Client: What is the starting design, and how does it sit on its target?

Target, a Spiroplasma PTS system fructose-specific IIA component: MIDKSIFNINSIIIDTDFSTQEQVFSHLSKYFVKNSYCTNYEEIKVGFFEREKEGSTAFTDGIGIPHSKVNSIIQPGIYVIKNKNGINWDSLDGKETNFFIALAIPNLDSNTLHLKMLSSVARKLVDKEFKKNILNAKTKEEIFELLSLIEII

Starting minibinder: GEEEEEEGEEEEELEDLLEFLEFIIELFEMLPEQLAEKMEELKENGEDDPEKLRKFIRRALSQFRYYVDEFIEEVRRLRRRRRRRRRRRRRRR

Folding the sequences together gives this model.
Amino acid sequence: MIDKSIFNINSIIIDTDFSTQEQVFSHLSKYFVKNSYCTNYEEIKVGFFEREKEGSTAFTDGIGIPHSKVNSIIQPGIYVIKNKNGINWDSLDGKETNFFIALAIPNLDSNTLHLKMLSSVARKLVDKEFKKNILNAKTKEEIFELLSLIEII
Amino acid sequence: GEEEEEEGEEEEELEDLLEFLEFIIELFEMLPEQLAEKMEELKENGEDDPEKLRKFIRRALSQFRYYVDEFIEEVRRLRRRRRRRRRRRRRRR
């Protein structure tokens, strides 16, 4: 099961009305700084944008895994946004993205945590049943239960 | 002792790296199905524009390349960590 310091029920927001990638990254960056995952708002926000330049973080079916790996991230964290509207994220299947599993990844040379975070989350996104359940989830509690099945060890 | 803990850490690091490689292989194995599905979609919509297929292929390869690049960087980090541990073990023996 996932460590509560990485992901907990307070790490989920639903029914947001963001219209742009900029708004999503601003919100993500504020969350991670406010909750002590990161010490530098501008650095983590730039990290989200720079990651997208290496190739879209959006998968299929409206789900994306935006992430930032910068030196000011001091604890690993996951934050989930279920937005009311789709946002253009240059996804593989051409669909807009409205469900975001965001990762704050410490830039540490001393462990493999970011491999675990990336592979653990991305493997669930290629699972058709998991995606179906996520797309049908309507409450924070349902989303929390589904994401708690992700094993980051 | 410390040597046994370091050997356990090195084995775990290798397992994590191998699990990440397995993920990359899974992602690669999905490409043929994704391409076939995209080709069928384009035919059904009357969109036989080669540029749309080319964009799809480019996006799929870009995603794959990102994870391969992450894997390569972690292999380099693992090699550096192991060299540092070997130097410490030699000095302590």

Consultant: All structures and binding changes here are computed, with no measurement to confirm them. The binder's first helix lies along target T112 to K128, with F20 and F23 against the surface and acidic residues meeting lysines and arginine. Its second helix reaches target R51, D90, L92 and D109.

Client: What does Q34P+R59F do?

Consultant: It underperforms the start badly in silico, with no reliable pose. Phenylalanine cannot keep binder R59's salt bridge to target D90, and proline may disrupt the first helix; either could be responsible.

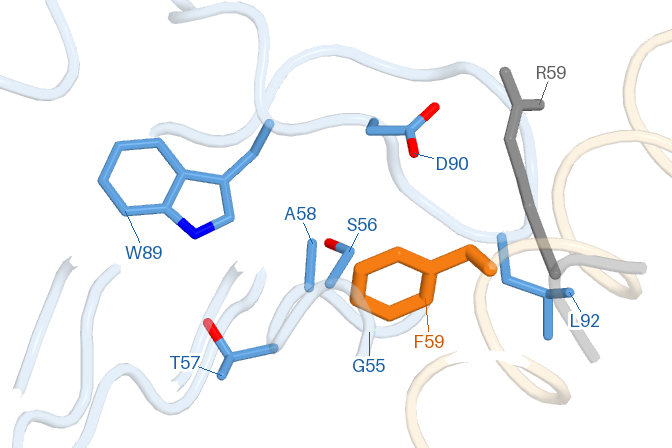
R59F overlaid on the earlier pose near target D90 and L92, with old side chains gray, new ones orange and target residues blue. The close-ups each come from a single predicted structure, whose polar contacts are dashed; some don't hold up in repeat predictions, and the text doesn't count them.

Client: And Y67F+R84Y?

Consultant: Predicted binding is about level, so the start stays. Binder F67 settles against target F59, while position 84 loses its salt bridge to target D109, which appears dispensable.

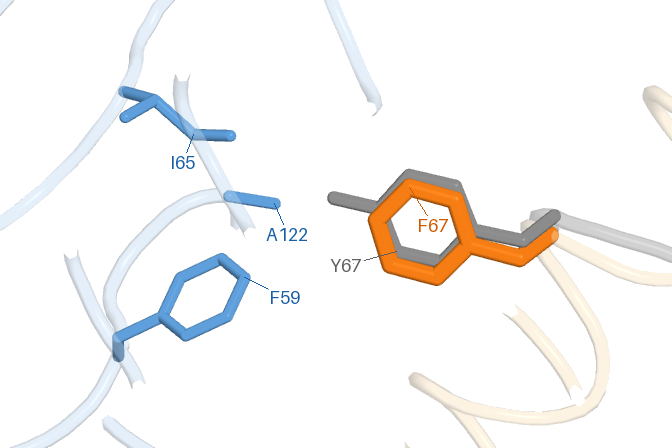
Y67F beside target F59, I65 and A122.

Client: What about D16N+L31I+S62R+F71L?

Consultant: This is a better predicted binder and becomes the best design so far. Binder R62 gains a hydrogen bond to target K53's backbone. Binder N16 still bonds to target T112, and the salt bridge to target K116 passes to binder E19. Positions 31 and 71 make no lasting contact. No single mutation can be credited.

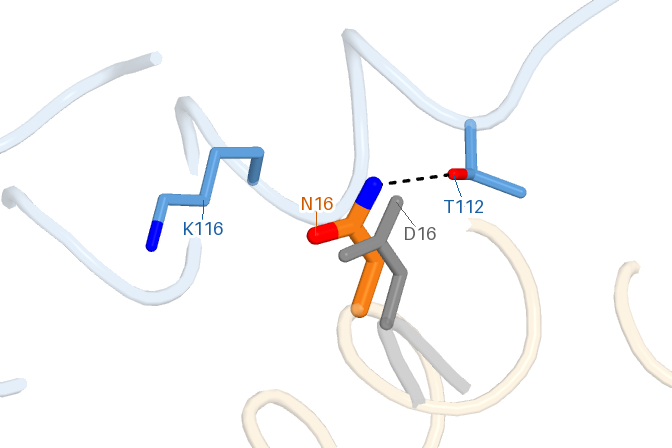
D16N beside target T112 and K116.

Client: Building on that, L27V+R59Y?

Consultant: It is a far poorer predicted binder, without a dependable pose. Binder L27 had rested against target F59, and binder R59 had paired with target D90. An aromatic replacing that arginine again suggests the charge matters, though the smaller valine may contribute.

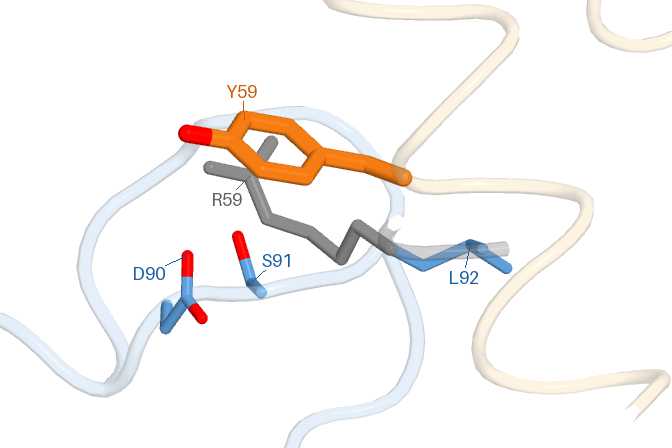
R59Y with target D90, S91 and L92.

Client: How does F23V+A60E fare?

Consultant: It underperforms sharply in silico, and no convincing pose emerges. Valine probably cannot cover target S119, A122 and R123 as binder F23 does. The glutamate also puts charge near hydrophobic target L92.

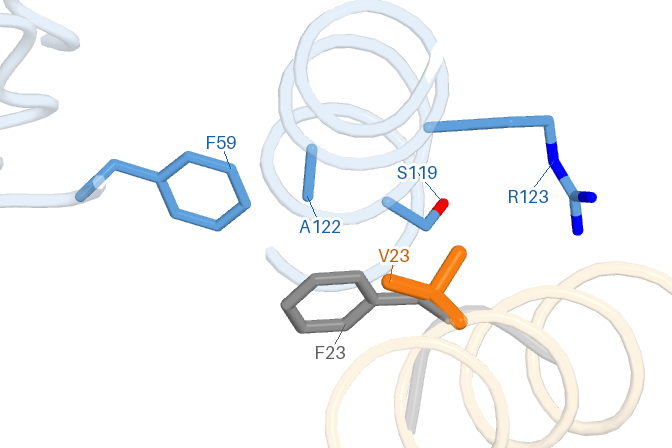
F23V with target F59, S119, A122 and R123.

Client: And N16D+F56G+R62P+E70D?

Consultant: This too is a much poorer predicted binder, its placement uncertain. The start accommodates D16, so likelier causes are glycine and proline, which destabilize helices and remove the side chains meeting target L92 and K53.

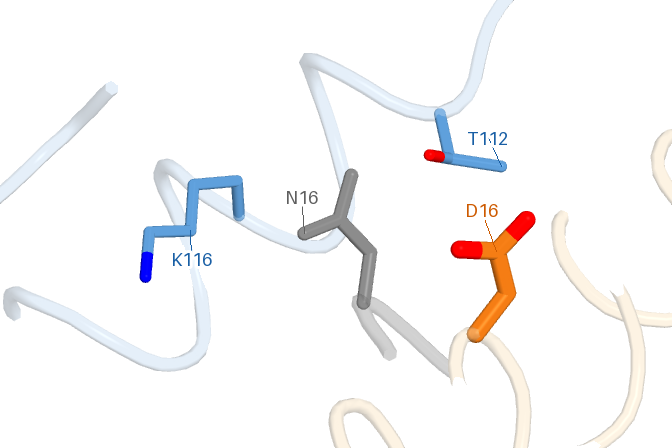
N16D overlaid on the earlier pose, near target T112 and K116.

Client: What comes of L17I+Y67R?

Consultant: It heavily underperforms the best design so far in silico, yielding no trustworthy pose. Binder L17 only grazed target L115, but binder Y67 lay against target F59 and hydrogen-bonded to target R51. Arginine there may be repelled by R51.

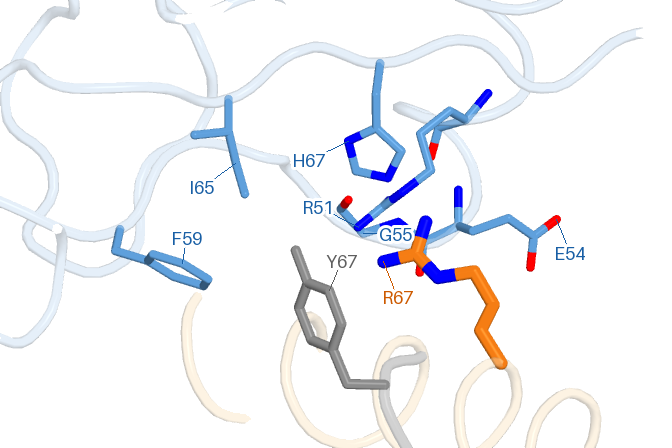
Y67R overlaid on the earlier pose, near target R51, F59 and H67.

Client: How about E13D+Q63M?

Consultant: It outperforms in silico and is carried forward. The shorter binder D13 gains a hydrogen bond to target T112. Binder M63 gives up glutamine's bonds to the backbone of target S56 and A58, lying instead against target F59 and L92, which plausibly suit a flexible nonpolar chain. Either mutation could explain the gain.

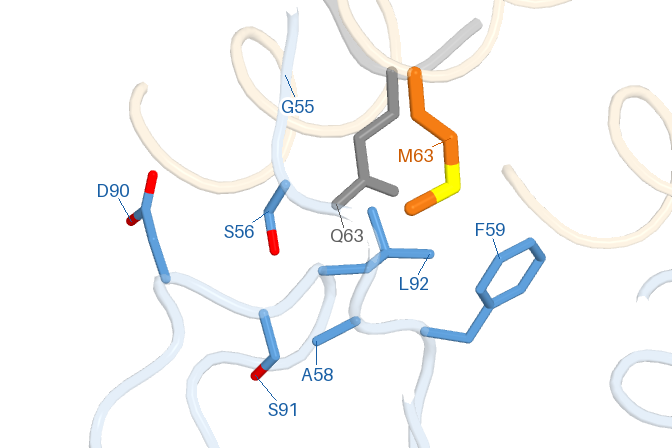
Q63M among target S56, A58, F59 and L92.

Client: From there, F23L+Y67W?

Consultant: The result is a far poorer predicted binder. Both binder positions lose target F59, with tryptophan meeting target L118 and A122 instead. Binder D13 and N16 also lose their hydrogen bonds to target T112, suggesting that the resized side chains shift the fit.

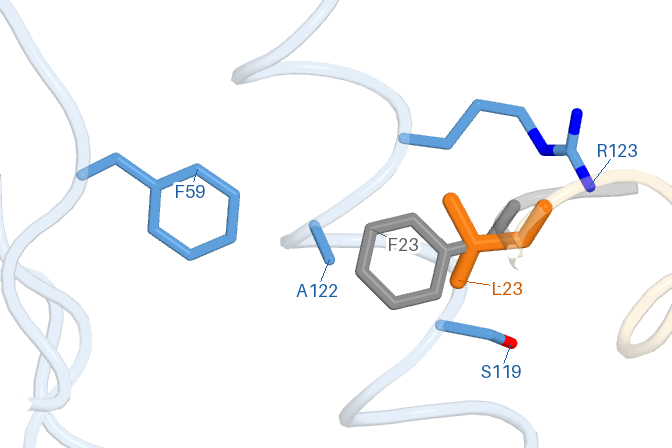
F23L with target F59, S119, A122 and R123.

Client: What does E19D+F20I+E33R+E70Y give?

Consultant: It underperforms by a wide margin in silico. Binder Y70 adds hydrogen bonds to target K69 and H114, but losses elsewhere apparently outweigh them. The shorter binder D19 drops salt bridges to target K116 and R123, binder I20 misses target L118 and S119, and binder R33 cannot pair with target K128.

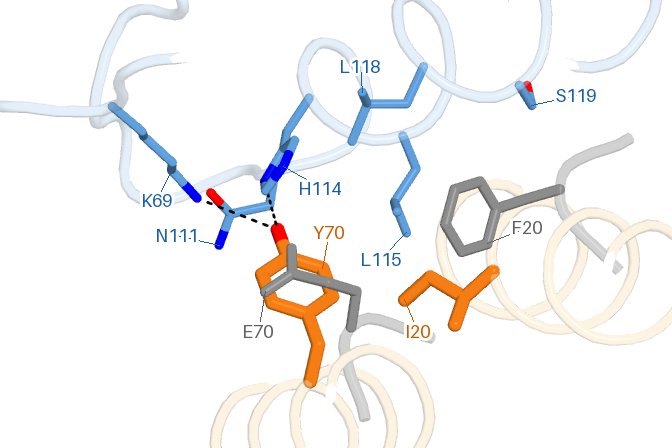
E70Y and F20I near target K69, H114, L115 and L118.

Client: And E22S+E74V?

Consultant: It roughly ties the best design so far in silico and is not kept. Binder S22 hardly reaches target R123. Binder V74 retains target L115 but loses T112 and H114; binder E70 takes over the hydrogen bond to H114, perhaps compensating.

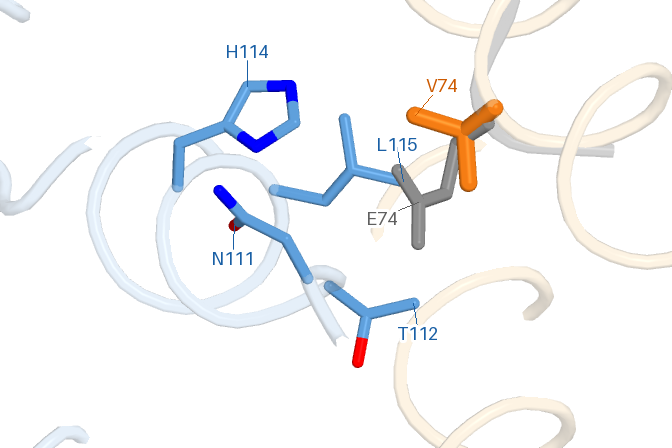
E74V near target T112, H114 and L115.

Client: What about E19I+F23Q+L78F+R81L?

Consultant: It is a much poorer predicted binder, with no clear pose. The mutations remove binder E19's salt bridges, F23's ring and R81's bond to target S110's backbone, and add bulk beside target T112. The causes cannot be separated, though losing F23 fits the earlier pattern.

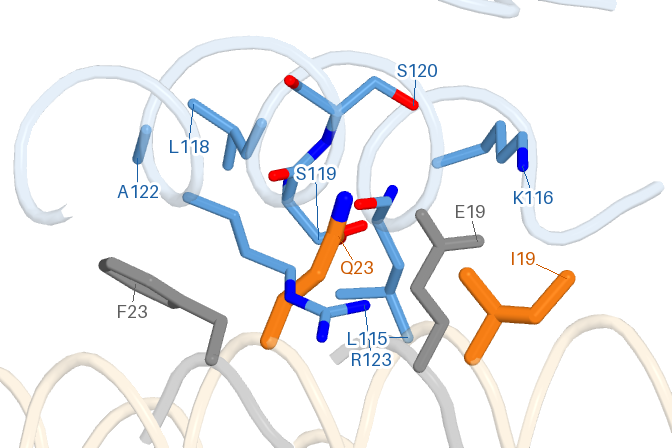
F23Q and E19I overlaid on the earlier pose, near target K116, S119, A122 and R123.

Client: How does N16W+Y66E do?

Consultant: In silico it underperforms severely, and its placement is unresolved. Tryptophan may be too large for binder N16's spot by target T112 and K116. Glutamate replaces binder Y66's ring, which lay against target R51 and E54, and might repel the latter.

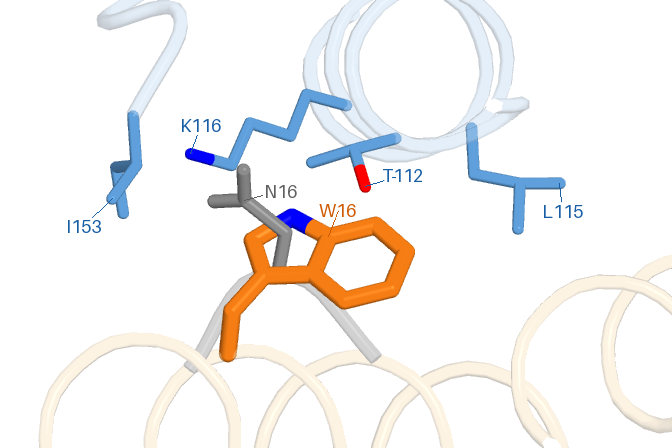
N16W near target T112, L115 and K116.

Client: And E22S+E33R?

Consultant: That makes a poorer predicted binder. E22S appeared in a level design, so suspicion falls on E33R, which replaces a salt bridge to target K128 with a like charge. Binder R77 also loses its backbone bonds to target D109 and N111, for no obvious reason.

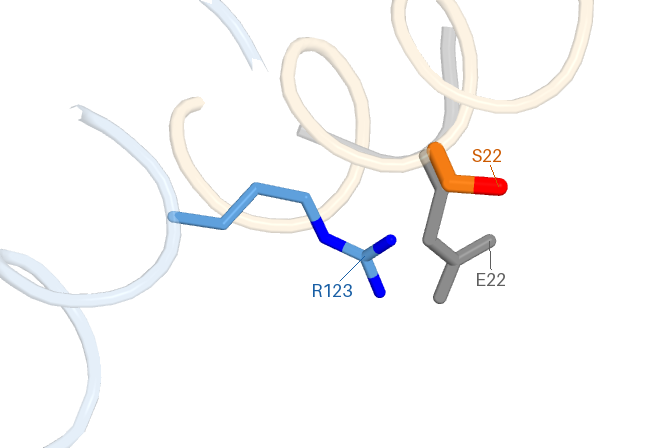
E22S beside target R123.

Client: What happens with E19P+R81K?

Consultant: It underperforms in silico. Proline removes the salt bridges to target K116 and R123 and may bend the first helix, where binder D13 and N16 lose their bonds to target T112. Binder K81 does not hold arginine's bond to target S110.

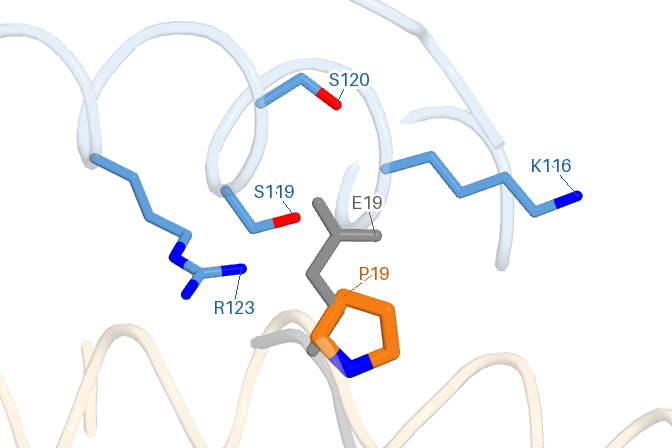
E19P near target K116, S119 and R123.

Client: And F56Y+R81K?

Consultant: This outperforms the best design so far in silico and replaces it. Binder Y56 trades target L92 for G94, while binder Q34 meets L92 and binder K38 bonds to target D93's backbone. Binder K81 keeps the S110 bond here, which points to proline as the previous design's problem. The rearranged loop contacts may explain the gain, but F56Y is never seen alone.

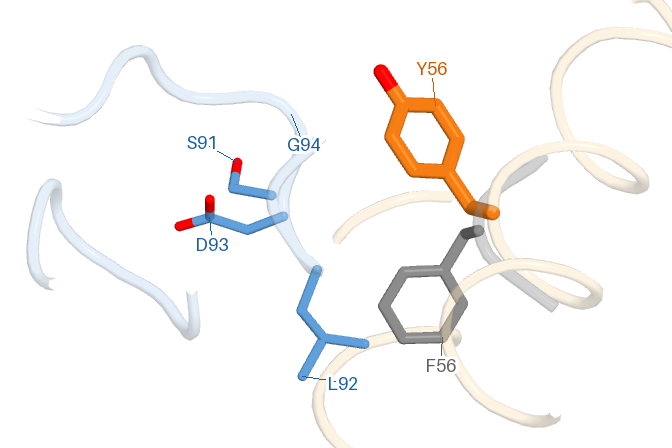
F56Y beside target L92, D93 and G94.

Client: Which design is best overall?

Consultant: That one, a far better predicted binder than the start, with a confidently modelled interface. It carries E13D+D16N+L31I+F56Y+S62R+Q63M+F71L+R81K.

Its sequence: GEEEEEEGEEEEDLENLLEFLEFIIELFEMIPEQLAEKMEELKENGEDDPEKLRKYIRRALRMFRYYVDELIEEVRRLRRKRRRRRRRRRRRR

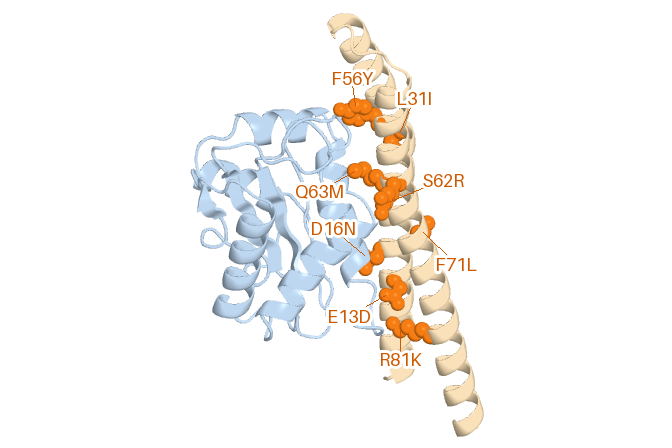
The final complex, with the target pale blue, the binder pale orange and side chains differing from the start as orange spheres.

Client: So what does this target want from a binder?

Consultant: Reading from combined mutations, the predictions favor a nonpolar center: binder F20 and F23 against the target helix from L115 to R123, with binder F23, M63 and tyrosine or phenylalanine at 67 around target F59. They favor small polar side chains at binder 13 and 16 for target T112, and glutamates at binder 19, 26 and probably 33 near target K116, R123 and K128. On the second helix, they favor binder R59 for target D90, R62 for target K53's backbone, Y66 against target R51 and Y56 by target G94. Binder 22, 74 and 84 seem more forgiving. They disfavor proline or glycine within helices, smaller side chains at binder 20 or 23, tryptophan at 16 or 67, aromatics at 59, and arginine at 33 or 67.